# Mutating a nanobody against NusG

The starting design was a 119-residue nanobody modelled against the transcription antitermination factor NusG from Bacteroidia. All structures and binding outcomes described here were computed, not measured.

Target sequence: MEKQQQSRWYALYTRSRAEKKVYTQLKEMGIEVYLPLRRELRQWSDRKKWIEVPVISSYVFVNIIPRQYRDVFNANGVVAYVSHKGQAVPIPDHEIEAMRRTVENQFNFSVEAECLRKGEKVTISSGPLKGIEGEVEEVQGSKKLYIRISHIGYMLVLNMDEVIKQTNE

Starting nanobody: QVQLQESGGGLVQAGGSLRLSCAASGYTSGIILEGWYRQAPGKEREFVAAIIDSGHTNYADSVKGRFTISRDNAKNTVYLQMNSLKPEDTAVYYCAAMSVEDDLIYLYWGQGTQVTVSS

In silico complex, binder last:
Amino acid sequence: MEKQQQSRWYALYTRSRAEKKVYTQLKEMGIEVYLPLRRELRQWSDRKKWIEVPVISSYVFVNIIPRQYRDVFNANGVVAYVSHKGQAVPIPDHEIEAMRRTVENQFNFSVEAECLRKGEKVTISSGPLKGIEGEVEEVQGSKKLYIRISHIGYMLVLNMDEVIKQTNE
Amino acid sequence: QVQLQESGGGLVQAGGSLRLSCAASGYTSGIILEGWYRQAPGKEREFVAAIIDSGHTNYADSVKGRFTISRDNAKNTVYLQMNSLKPEDTAVYYCAAMSVEDDLIYLYWGQGTQVTVSS
């Protein structure tokens, strides 16, 4: 009986604009893969068009066991594992879940590189983001919620008014 | 641990060619990917090319068709053949390797080699 290997989430760095193709190839290989996408209205020549764009450019997420570490590179467009201090660090499930719930509940948010903030720590008590931890800080007259995806060095930035509005629903 | 040593950098005229080498030593049996990155002054480090132990390759769009990555397994050496060089290829070129050690993934870097392409 083969011993079961533990699966872990990792971020893959991809070639620019190859994220969807990488996602498809990994899925065809039977690899559990997540590509957070959002629709954006873009100006195209003299008209506007809805397109799907990655939430974090050039990143695709995989949930894999050690036997699969090499297999990801068979997808054309995969460059490397995203690494920190010389190691590809597994991403905790709660960080993947925070991205998933923010995207799937269609919050307005931006993605910023992780930096030090003076915000007050909070845990969301109800609504679609219940249990998610963040920091609240007033910036230029509006309150922002910062959700850190620290293992890949980014944070999601939401308007707290929108979070409160959905929490009351 | 893996040690990486680059060589072959230098000054070349636009349109010329250069071949970079990266020799790997130490615990090389765990290496699953080797590649090249480059960094121009004031810019972020960017991907150039990679090769896995099975021979599959990937290239940045900016170098595709001009650069070729290859590996000599007997020498534990990876090569980057750079043809049709342009001034925008000027950068410090870094060799990188990823290895699997105790079910973890480690990333190693060389010290870098300067490539300068004059117009």

Residues are numbered sequentially along each chain, not by an antibody scheme.

The nanobody's I32, L33 and I52 gathered around F73 on a target helix, and its D53 formed a salt bridge with target R70. In CDR3, M98 lay against target strand residues A80 and Y81, while I105 contacted target Y10, Y69, Y81 and A88. The backbones of I105 and L107 hydrogen-bonded to those of target loop residues A88 and G86, respectively. From the framework, F47 rested on target V79, and D61 paired with target R15.

## Trial 1: M98F/Y106N

M98F/Y106N was predicted to strengthen binding greatly. F98 kept methionine's contacts with target A80 and Y81, now using a rigid aromatic ring. N106 hydrogen-bonded to target Q87, where tyrosine had simply packed. Elsewhere, binder L104 met Q87, and binder Y37 bonded to the backbone of target V79. Either mutation could have supplied the gain, and both entered the parent sequence, the running best on which each trial was built.

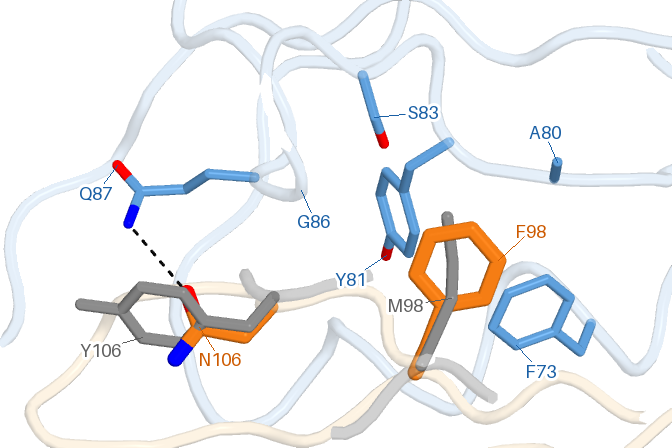
M98F/Y106N near target A80, Y81 and Q87, with old side chains in gray, new ones in orange and target residues in blue. Throughout, dashed lines are the polar contacts of just the one model drawn; the description keeps to bonds found in a majority of the models.

## Trial 2: L33N/L104G/N106Y

L33N/L104G/N106Y was predicted to be roughly neutral. N33 still lay against target F73. G104 nearly lost target Q87, while the restored Y106 packed against it. Binder F98 gained contact with F73, perhaps offsetting hydrogen bonds lost by binder Y37 and D103. The parent sequence was kept.

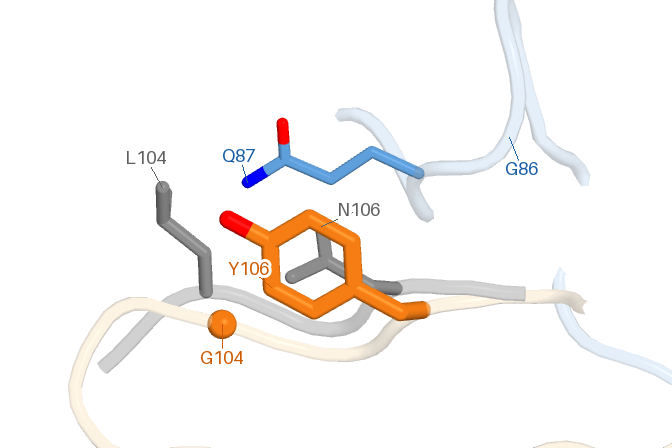
N106Y and L104G beside target G86 and Q87.

## Trial 3: S54K/L107W

With S54K/L107W, predicted affinity was far lower, and the pair was dropped. S54 had only grazed target N74, and K54 found no stable partner. W107 preserved the backbone hydrogen bond to target G86 and packed against both G86 and S83. These small contact changes did not explain so large a loss.

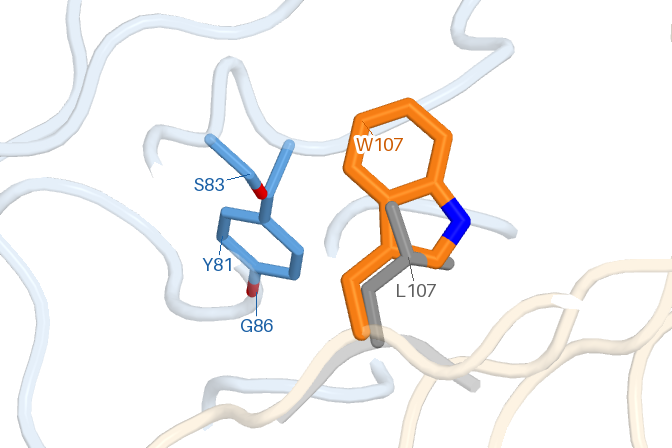
L107W with target Y81, S83 and G86.

## Trial 4: D53G

D53G was predicted to impair binding severely and was not retained. Aspartate had paired with target R70, whereas the glycine variant could not be placed reliably on the target. Losing the charge pair may have contributed, but glycine also frees the backbone and may have loosened CDR2.

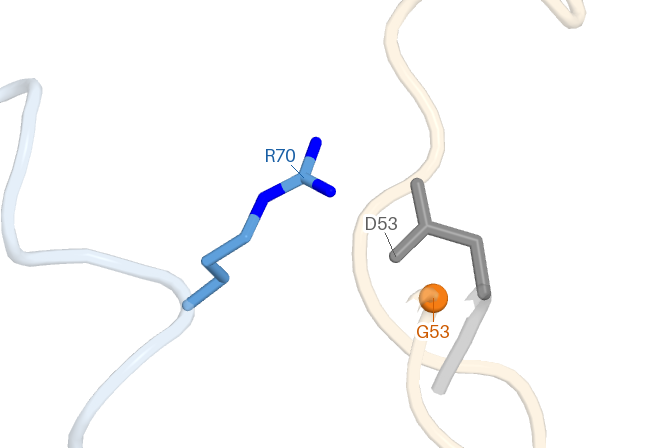
D53G superimposed on the parent's pose, beside target R70.

## Trial 5: I52N/D53K/N58S

I52N/D53K/N58S was expected to reduce affinity sharply, leaving the parent sequence unchanged. K53 put a positive charge near target R70, replacing attraction with likely repulsion. S58 lost asparagine's hydrogen bond to the backbone of target V78. N52 stayed against target F73 and bonded to its backbone, but offered the ring a more polar neighbour. The like charges were a plausible cause, although the three effects were not separated.

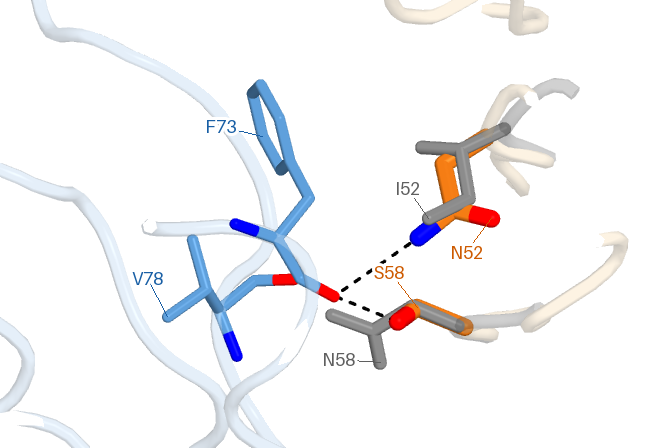
N58S and I52N near target V78 and F73, with the parent nanobody superimposed on the new pose.

## Trial 6: F98R/V100K/I105M

F98R/V100K/I105M was predicted to be strongly deleterious and was discarded. The original side chains had covered a largely aromatic target surface that included Y10, Y69 and Y81. No dependable pose emerged for the variant. Two long cationic side chains would probably be costly to bury there, and methionine may have fitted less well than isoleucine.

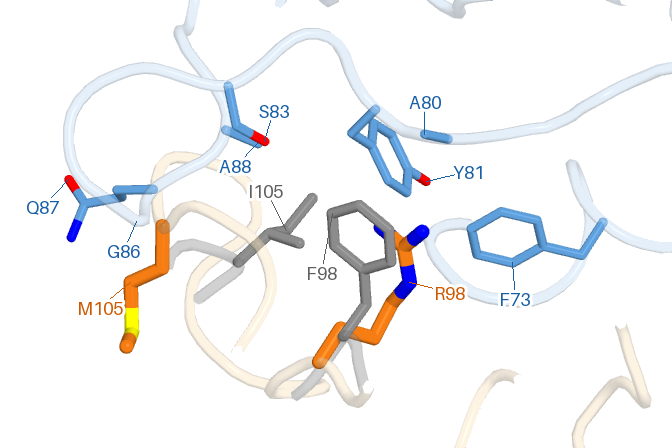
I105M and F98R overlaid on the parent's pose, near target A80, Y81 and A88.

## Trial 7: I105P

Predicted affinity was much lower with I105P, so isoleucine stayed. The variant's placement was uncertain, but I105 had provided both nonpolar packing and a backbone hydrogen bond with target A88. Proline lacks an amide hydrogen and restricts the backbone, so it may have disturbed both.

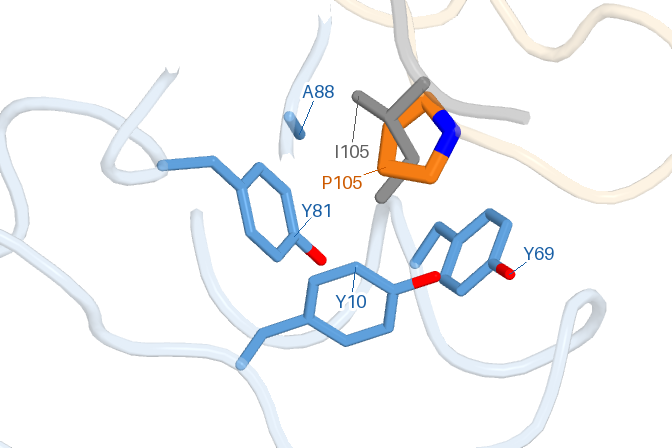
I105P among target Y10, Y69, Y81 and A88.

## Trial 8: L33W

L33W was predicted to improve binding. Tryptophan kept leucine's contact with target F73 and added a hydrogen bond to the backbone of target V79. Meanwhile, binder Y37 lost its own bond to V79, and binder I32 left F73. A side chain able to pack and hydrogen-bond at once apparently outweighed those losses. W33 joined the parent sequence.

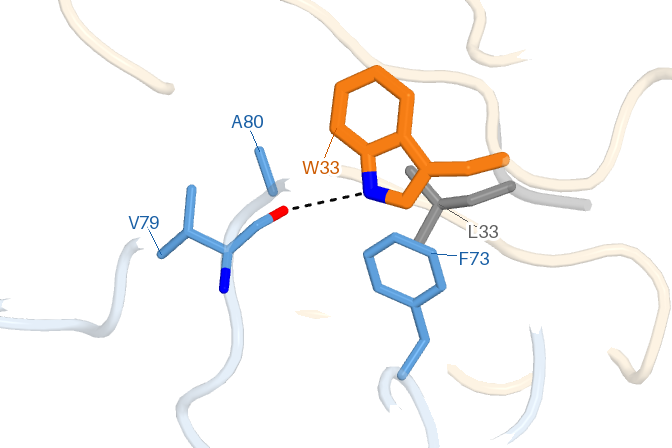
L33W beside target F73, V79 and A80.

## Trial 9: I105L/L107N

I105L/L107N was predicted to weaken binding and was set aside. Both positions kept their backbone hydrogen bonds, and N107 still touched target G86, but L105 no longer reached target Y10. Binder W33, H56 and D103 also lost hydrogen bonds. Isoleucine's branching may have suited this site better than leucine's, though the accompanying mutation left that open.

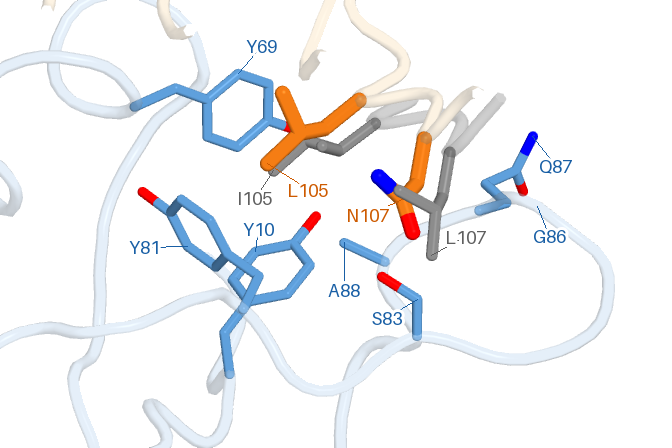
I105L/L107N with target Y10, Y69, Y81, G86 and A88.

## Trial 10: W33I/I105W/L107S

For W33I/I105W/L107S, predicted affinity was far lower, and none of the three was kept. The variant had no trustworthy pose. Isoleucine could not supply W33's side-chain hydrogen bond to target V79, and tryptophan may have been too bulky for the space I105 had occupied among the target's tyrosines.

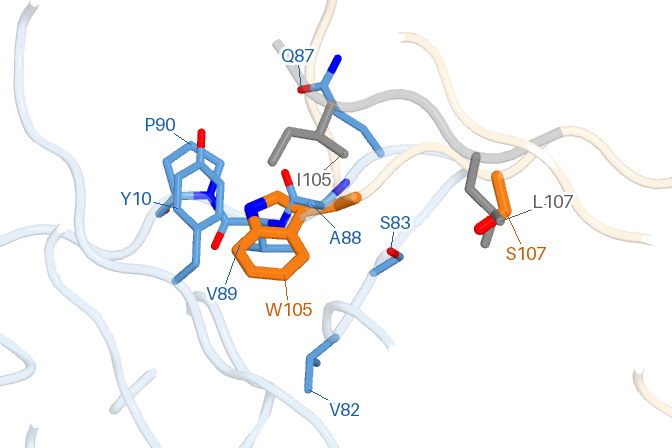
I105W and L107S placed on the parent's pose, near target Y10, S83 and A88.

## Trial 11: W33M/D103W

W33M/D103W left predicted affinity about the same, and the parent sequence stood. M33 packed against target F73 without bonding to V79, but binder Y37 recovered its bond to that backbone. W103 traded contacts with target R8 and P66 for packing against K3, while keeping the backbone hydrogen bond to target Y69. The gains and losses seemed to balance.

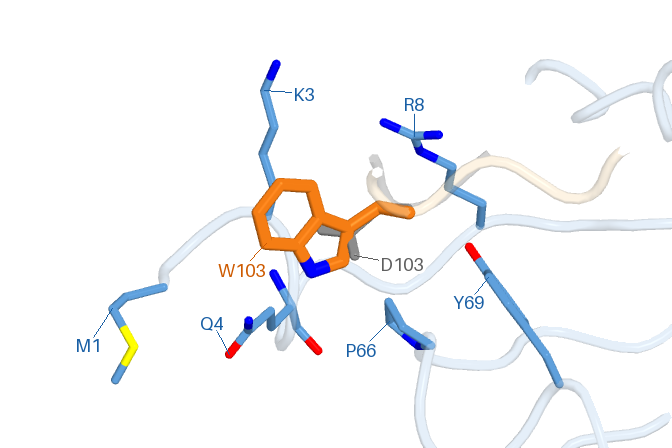
D103W near target K3, R8, P66 and Y69.

## Trial 12: F98N

F98N was expected to reduce affinity. Phenylalanine had rested on target A80 and Y81, whereas the smaller, polar asparagine only brushed F73 and Y81. Hydrogen bonds from binder H56 and D103 disappeared too. This single mutation suggested that the target strand favored a large nonpolar partner, and F98 was retained.

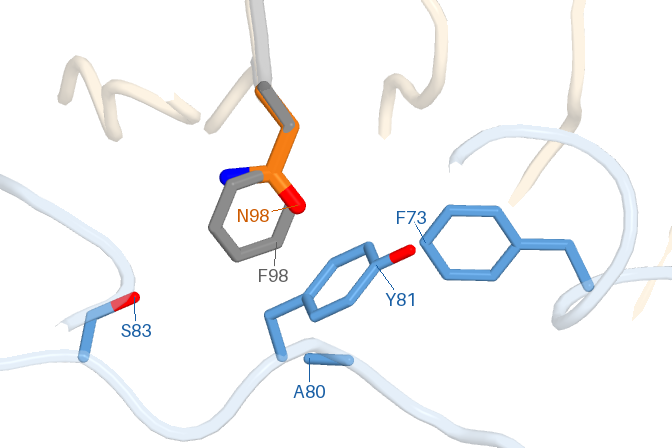
F98N beside target F73, A80 and Y81.

## Trial 13: I52R

I52R was predicted to be highly deleterious and went no further. Isoleucine had packed against target F73, and the arginine variant yielded no reliable pose. Its length and positive charge were probably ill suited to a nonpolar contact on a helix that also carried R70.

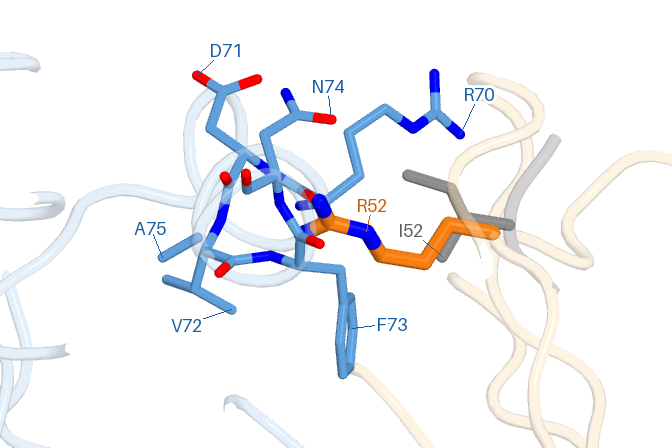
I52R overlaid on the parent's pose, near target R70, F73 and N74.

## Trial 14: L104G

On its own, L104G was predicted to impair binding, so leucine remained. Glycine gave up most of the contact with target Q87. Binder D103 gained a backbone hydrogen bond to Q87 but lost target R8 and P66. Reduced packing or a looser CDR3 could account for this. In trial 2, the other mutations or the different parent may have masked that cost.

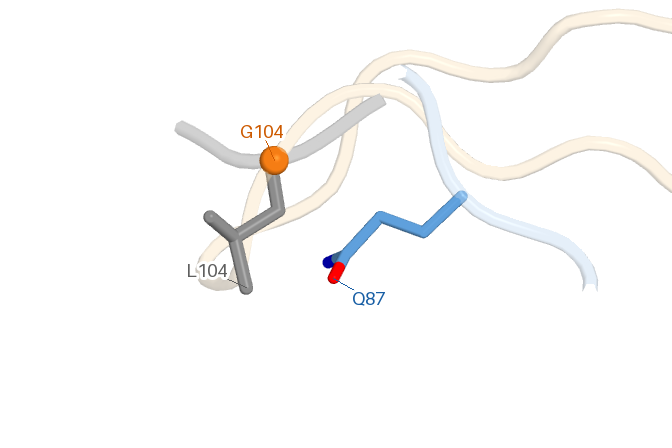
L104G next to target Q87.

## Trial 15: W33Q/D53Q/N58I

W33Q/D53Q/N58I was expected to enhance affinity, and all three were carried forward. Like tryptophan, Q33 packed against target F73 and bonded to the V79 backbone. Q53 gave up the salt bridge and only skimmed target R70. I58 exchanged a hydrogen bond to the target V78 backbone for packing against R15 and G77. Binder I32 regained F73, and binder H56 shifted to target N76. No single mutation could be credited, but the R70 salt bridge was evidently dispensable in this combination.

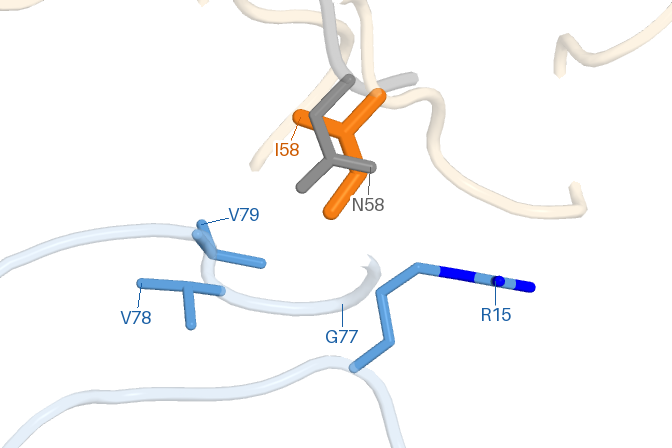
N58I with target R15, G77, V78 and V79.

## The best design

The trial 15 variant ranked highest, with predicted affinity far higher than the start, from which it differed by L33Q/D53Q/N58I/M98F/Y106N. Its interface was modelled with confidence.

Final nanobody: QVQLQESGGGLVQAGGSLRLSCAASGYTSGIIQEGWYRQAPGKEREFVAAIIQSGHTIYADSVKGRFTISRDNAKNTVYLQMNSLKPEDTAVYYCAAFSVEDDLINLYWGQGTQVTVSS

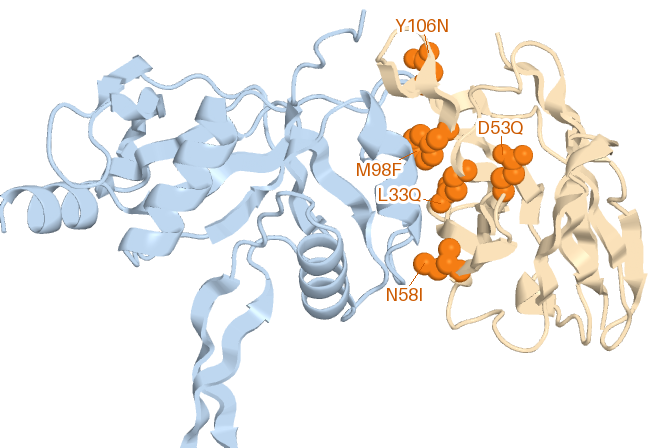
The final complex, with the target in pale blue, the nanobody in pale orange and side chains that differ from the start as orange spheres.

## What NusG wanted from a binder

The predictions favored nonpolar cover for the target's aromatic residues: binder I52 against F73, binder F98 against A80 and Y81, and binder I105 among Y10, Y69 and Y81. Backbone hydrogen bonds from binder positions 105 and 107 held CDR3 along the target loop, with L104 against its Q87.

At binder position 33, the best designs used tryptophan or glutamine, which both packed on target F73 and bonded to the V79 backbone. Binder Q53, I58 and N106 were favored only as parts of combinations, and position 103 tolerated tryptophan in one.

The predictions argued against arginine at binder position 52, glycine at 53 or 104, asparagine at 98 and proline at 105. More tentatively, since those mutations came in groups, they disfavored positive charge at 53, 54, 98 or 100, other replacements for I105, and changes to L107.